# Editing a minibinder against polyhydroxyalkanoic acid synthase

The binder covered a hydrophobic groove on polyhydroxyalkanoic acid synthase from unclassified Xanthomonadales, with strands for a floor, helices for walls and charged residues along the rim. The 68-residue design had three helices, and the third lay in the groove.

Target, possibly one domain of the enzyme: MATWTVSRSSNRPGGFWHDRRVRSQTGTTMSQISIIRKHDKSMKAAKSAVNKVAAAIAKKFSVEHQWEDNILHFSRSGVDGHIALSQGQVEVHVKLGFLLMFIREPVATEIERVLDKEFG

Starting binder: SELEELEELLEELARDASPETRRIIESALSFVREVRRRGPSPEEEEAAIAAAIVILIFTIIIALENNQ

Co-folded model of the target and the binder:
């Protein structure tokens, strides 16, 4: 209900979820999604696997992507985020674009529901 | 359209995916089909594509986990 929950998301503690601020406000509020998983690949193998899939998606849907060290940054209209690889761990952080303020409420709700179901 | 192409890609990926990855891809498929049924504005189409791309990127994470 209230939009004051922005401060709760600043630290992102305790697991995977995203905030519904996109639904309750217009303007600067952003939904963020975070997933953290373990892997047993070498850093080189993990980076190669991530790059292969990300490059295929980027080519098909015009997503800009760039590696900085072991962090793959990606962006497109409506999507901005990164995949951070470290030994034994992969983190994915995504900010959804704010065109959600221009779409009909049922569509915005459906987008948030699917993302929460799969990545919450 | 980009949504139609995205739907086709998701269908293809779902056929070859592990059960866990397939469930995620099928959720994205259901979402894309629902948005398409509503006759989206250009802005709604862009938002839906962005959400589906996020879902596809997370399939990378599942693939890394399953290939240990």
């Amino acid at each position: 209900m209230a939009t004051w929950t922005v401060s709760r998301s600043s630290n992102r503690p305790g697991g995977f979820w995203h905030d519904r601020r996109v639904r309750s406000q217009t303007g600067t509020t952003m939904s963020q999604i975070s997933i953290i998983r373990k892997h047993d690949k070498s850093m080189k193998a993990a980076k190669s696997a991530v790059n292969k899939v990300a490059a295929a998606i980027a080519k098909k849907f015009s997503v800009e992507h760039q590696w900085e060290d072991n962090i793959l940054h990606f962006s497109r209209s409506g999507v901005d985020g990164h995949i951070a690889l470290s030994q034994g761990q992969v983190e994915v952080h995504v900010k959804l674009g704010f065109l959600l303020m221009f779409i009909r409420e049922p569509v915005a709700t459906e987008i948030e529901r699917v993302l929460d179901k799969e990545f919450g | 359209s980009e949504l139609e192409e995205l739907e086709e890609l998701l269908e293809e990926l779902a056929r070859d995916a592990s059960p866990e990855t397939r469930r995620i891809i099928e959720s994205a498929l259901s979402f894309v089909r629902e948005v398409r049924r509503r006759g989206p504005s250009p802005e709604e189409e862009e938002a839906a594509i962005a959400a589906a791309i996020v879902i596809l990127i997370f399939t990378i994470i599942i693939a890394l986990e399953n290939n240990q």

All structures and binding effects here were computed, and none was measured. Each mutant was built on, and compared with, the baseline, meaning the best design up to that point. Edits always refer to the binder.

## F58L + I62E

F58L + I62E was a poorer predicted binder and could not be placed reliably. Binder Phe58 had rested among target Ile33, Ile35, Val92 and Phe119, while binder Ile62 had no stable partner. Leucine may have underfilled the pocket, or the new charge may have been unwelcome nearby.

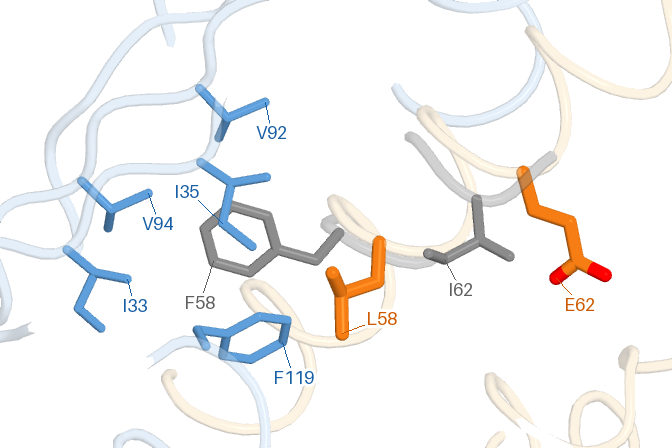
F58L + I62E laid onto the earlier pose near target Ile33, Ile35 and Phe119, with old side chains gray, new ones orange and target residues blue. The close-ups each come from a single predicted structure, whose polar contacts are dashed; the text counts only contacts that most of the models share.

## E44D + A48I + I60M

With E44D + A48I + I60M, predicted affinity fell and the pose became uncertain. Binder Glu44 had formed a salt bridge with target Arg104, Ala48 had grazed target Ile111, and Ile60 had lain against target Val50 and Val53. Shorter reach, added bulk or greater flexibility could each have been responsible.

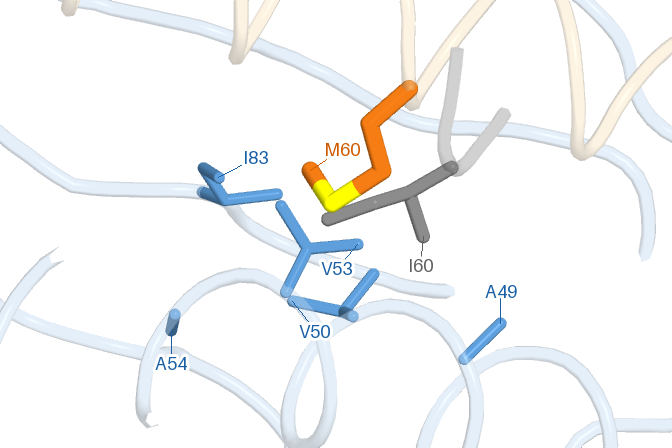
I60M beside target Ala49, Val50 and Val53.

## E20R

E20R was predicted to bind better and became the baseline. Binder Glu20 had made no lasting contact, whereas arginine formed a salt bridge with target Glu118 and hydrogen-bonded to its backbone. Reversing the charge beside this acidic rim probably explained the gain. Elsewhere, binder Phe58 picked up target Val114 and Leu115, while a few other contacts lapsed.

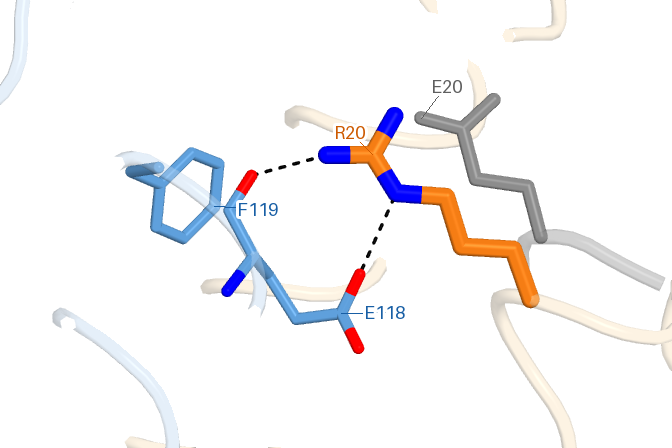
E20R beside target Glu118 and Phe119.

## E44V + I49D

E44V + I49D was a far poorer predicted binder, with no dependable placement. Binder Glu44 by then only brushed target Ile103, but Ile49 lay against target Phe61. A carboxylate beside that ring seemed the likelier problem, although the edits were not separated.

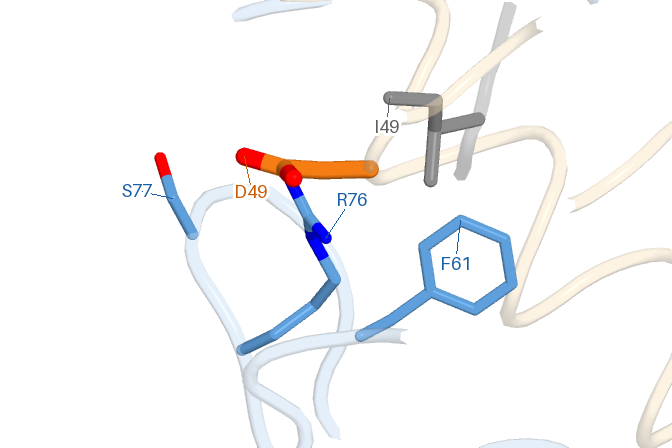
I49D laid onto the earlier pose near target Phe61 and Arg76.

## A63R

A63R left predicted affinity about unchanged and was not kept. Binder Ala63 had hardly reached target Lys41. Arginine leaned on target Ala49 but approached the positive target Lys52, so repulsion may have offset the added packing.

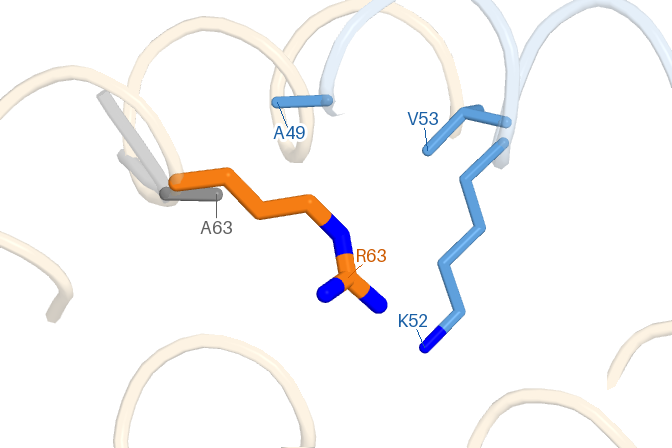
A63R among target Ala49, Lys52 and Val53.

## R23L

R23L was predicted to bind far worse, and its position on the target was unresolved. Binder Arg23 had formed a salt bridge with target Glu118, which leucine could not supply. The acidic rim apparently favored a positive partner here too.

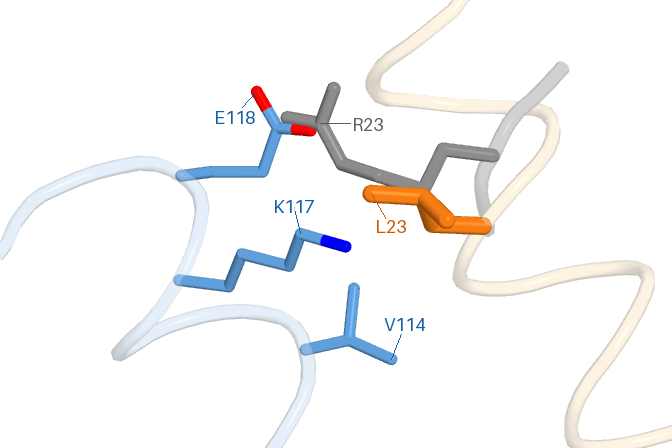
R23L near target Val114, Lys117 and Glu118.

## E65K

E65K made predicted affinity fall sharply and left no trustworthy pose. Binder Glu65, just beyond the third helix, had formed a salt bridge with target Arg37. Lysine presumably turned that attraction into repulsion.

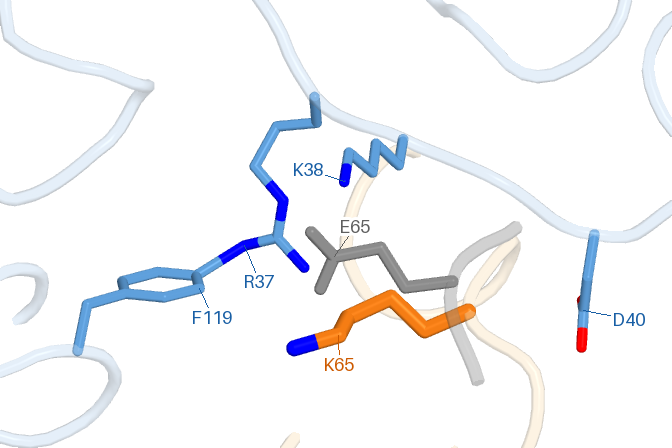
E65K near target Arg37, Lys38 and Asp40.

## L6Y + F31K

L6Y + F31K gave a much poorer predicted binder that lacked a clear pose. Binder Leu6, on the first helix, had touched target Phe61, and Phe31, on the second, had covered target Pro106 and Glu110. Tyrosine may have crowded one flank, or lysine may have removed nonpolar cover from the other.

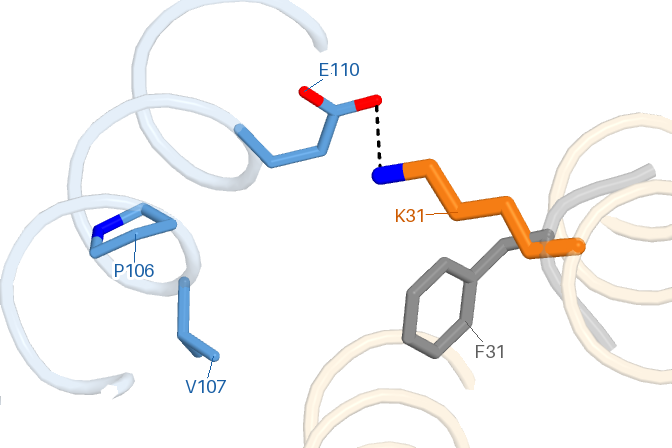
F31K beside target Pro106, Val107 and Glu110.

## I49F + I61V + L64F

For I49F + I61V + L64F, predicted affinity fell steeply and the placement was doubtful. Binder Ile49 had met target Phe61, Ile61 had sat among target Ile35, Arg37, Val92 and Phe119, and Leu64 among target His39, Lys41, Ala46 and Val90. Enlarging two of these side chains and trimming the other probably spoiled a close fit.

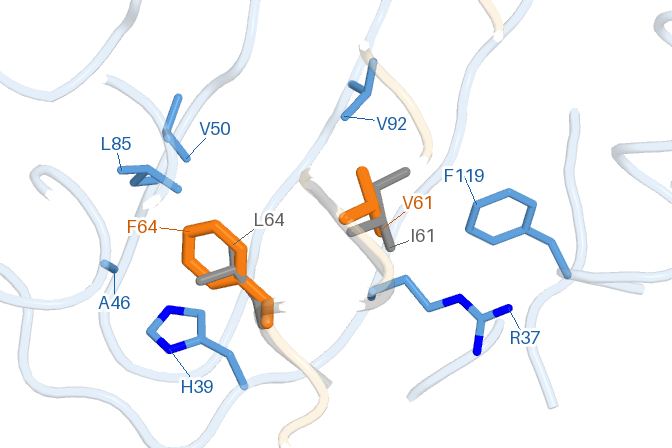
L64F + I61V among target Arg37, His39, Ala46 and Val92.

## L9F

L9F was predicted to bind about as well as the baseline, which stayed in place. Binder Leu9, on the first helix, had touched target Ala56 and Lys60, whereas phenylalanine touched target Lys60 and Phe61. This edge seemed to accept either hydrophobic shape.

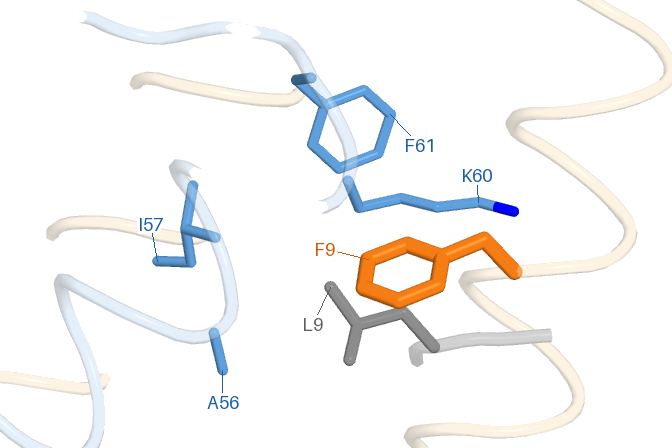
L9F near target Ala56, Lys60 and Phe61.

## I49Y

I49Y was a far poorer predicted binder, without a settled pose. This edit alone replaced the binder isoleucine that lay against target Phe61. Together with the aspartate and phenylalanine mutants, it suggested that the position needed a compact, nonpolar side chain.

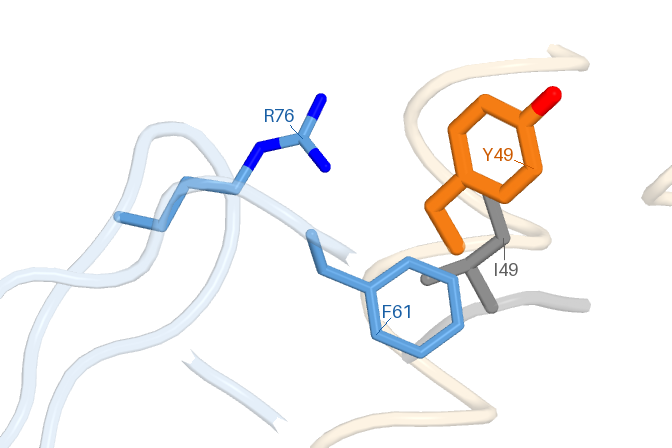
I49Y beside target Phe61 and Arg76.

## R23M + I55T + L56K

R23M + I55T + L56K was predicted to bind much worse, and no convincing complex emerged. Binder Arg23 had paired with target Glu118, Ile55 had touched target Glu110 and Val114, and Leu56 had met target Ile57. Removing a salt bridge while making two groove contacts polar offered several possible causes.

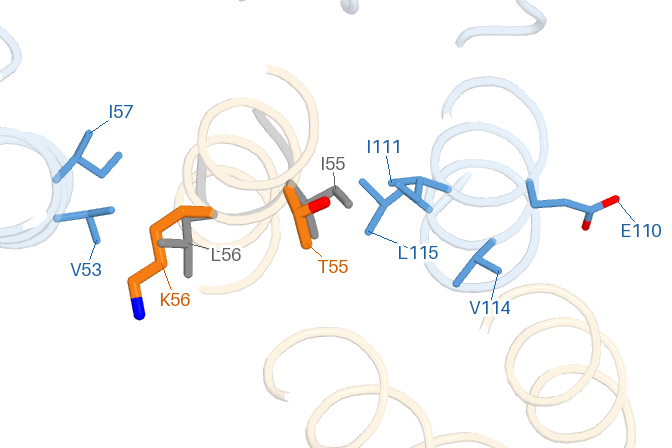
L56K + I55T near target Val53, Ile57 and Val114.

## R20E + I55V

With R20E + I55V, predicted affinity fell heavily and the pose was indeterminate. The binder gave up Arg20's bonds to target Glu118 and shortened Ile55, which had met target Glu110 and Val114. Because the starting design had held a pose with Glu20, the smaller valine probably contributed.

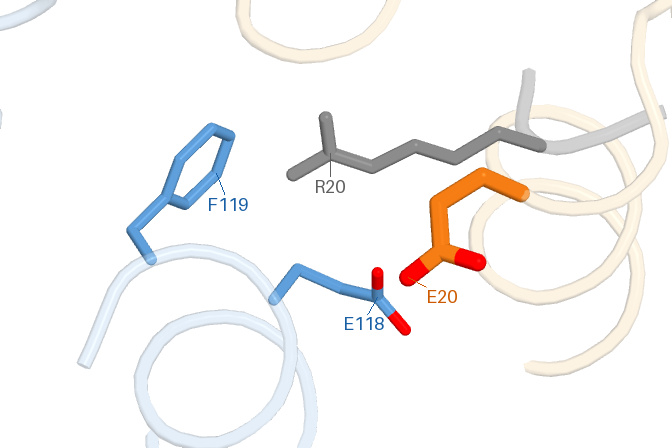
R20E beside target Glu118 and Phe119.

## L64N

L64N was predicted to bind far worse and found no reliable position. Binder Leu64 had filled the end of the groove, against target His39, Lys41, Ala46 and Val90. Asparagine is similar in size but polar, suggesting that this pocket needed hydrophobic character.

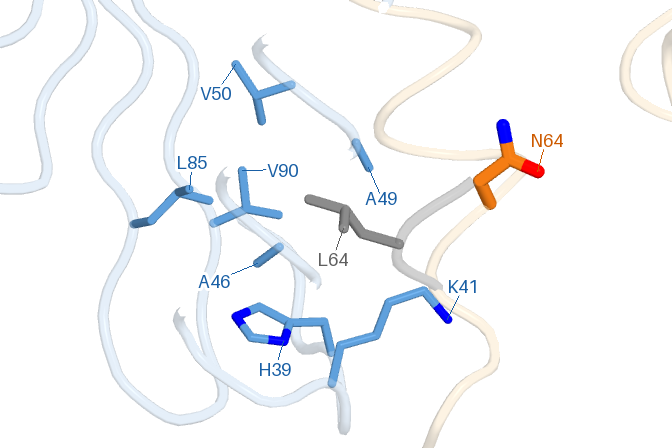
L64N laid onto the earlier pose among target His39, Lys41, Ala46 and Val90.

## T21V + A50N

T21V + A50N was a far better predicted binder and became the baseline. Binder position 21 had no consistent target contact before or after. Binder Ala50 had only skimmed target Val79, whereas asparagine packed against it and hydrogen-bonded to target Arg76 and the Ser77 backbone. A small amide plausibly suited this polar edge, although an indirect effect of Val21 could not be excluded.

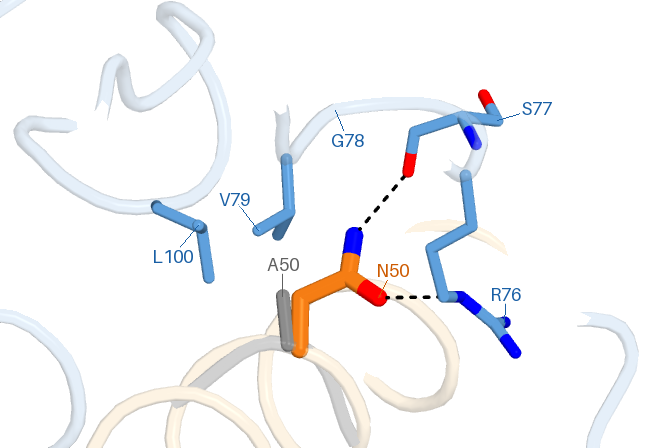
A50N beside target Arg76, Ser77 and Val79.

## E34R + A51L + I60L

E34R + A51L + I60L was predicted to bind worse. Binder Arg34 gained a salt bridge with target Glu110, Leu51 extended beyond target Ile111 to Val114 and Leu115, and Leu60 kept target Val50 but traded Val53 for Ala49. However, binder Glu8 lost its salt bridge with target Lys60, and Leu9 left target Ile57 and Phe61. Gains on one wall may have pulled the binder off the other.

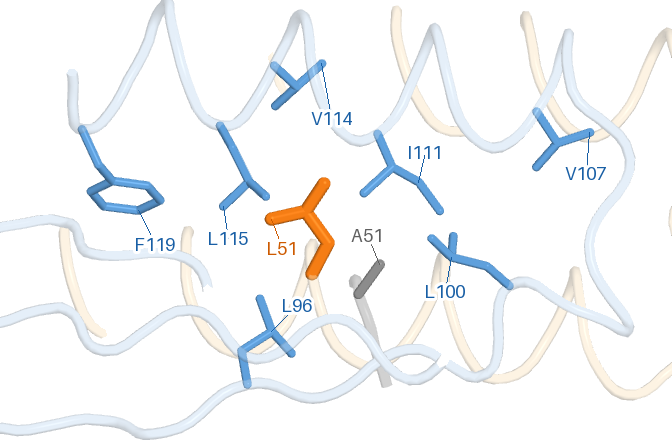
A51L near target Ile111, Val114 and Leu115.

## L13A + F58I

L13A + F58I made predicted affinity fall a long way. Binder position 13 lost its faint contact with target Ala56. Binder Ile58 kept target Ile35, Leu115 and Phe119 but no longer reached Ile33, and the Glu8 bridge to target Lys60 vanished. As with leucine at 58, an underfilled pocket was plausible, but neither replacement was tried alone.

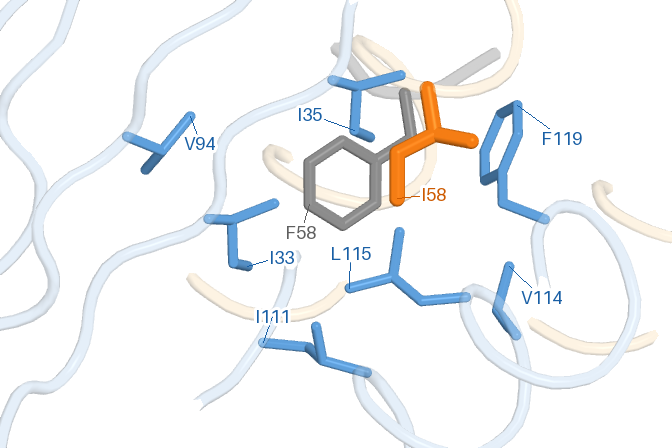
F58I among target Ile33, Ile35, Leu115 and Phe119.

## E5D + A48V + A63R

E5D + A48V + A63R was a better predicted binder and was kept. Binder position 5 still only grazed target Lys60 and Phe61, Val48 newly brushed target Val107, and Arg63 now rested on target Val53. Binder Val54 and Phe58 gained target Val94 and Val92, respectively, while Glu65 lost its bridge to target Arg37. The helix may have seated better, but no single edit could be credited, and A63R alone had been neutral earlier.

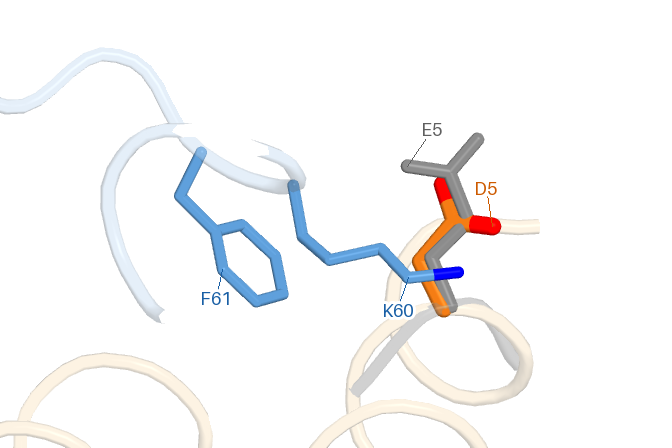
E5D near target Lys60 and Phe61.

## The resulting design

The best design carried E5D + E20R + T21V + A48V + A50N + A63R. It was predicted to bind far better than the start, with a confidently modelled interface.

Final binder: SELEDLEELLEELARDASPRVRRIIESALSFVREVRRRGPSPEEEEAVINAAIVILIFTIIIRLENNQ

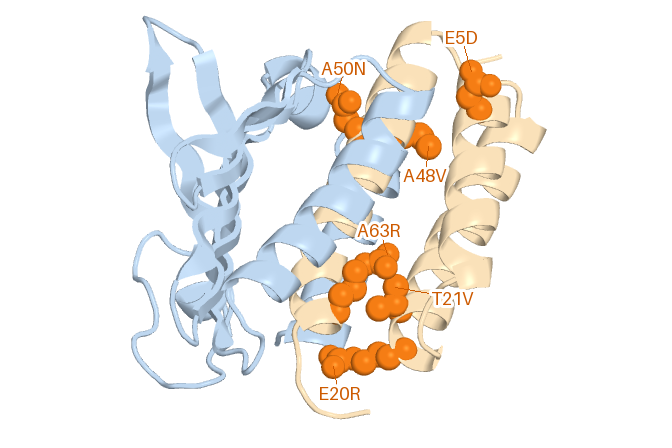
The final complex, with the target pale blue, the binder pale orange and side chains that differ from the start as orange spheres.

## What the predictions favored

The predictions favored a closely fitted hydrophobic third helix. Binder Phe58 filled the pocket around target Ile33, Ile35 and Phe119, supported by binder Val54, Ile57, Ile60 and Ile61. Binder Ile49 and Leu64 appeared to need aliphatic side chains, while Ile53, Ile55 and Leu56 lined the walls. Binder Leu6, Leu9 and Phe31 covered the flanks.

At the rim, the predictions favored arginine at binder position 20, facing target Glu118, and at 23, although the latter's bridge was absent from the final model. The best design also had a small hydrogen-bonding side chain, binder Asn50, beside target Arg76 and Ser77.

They argued against tyrosine at binder position 49, asparagine at 64 and a positive charge at 65, near target Arg37. Less certainly, since those edits came in groups, they discouraged shrinking binder positions 55 and 58, or adding bulk on one wall at the expense of the other.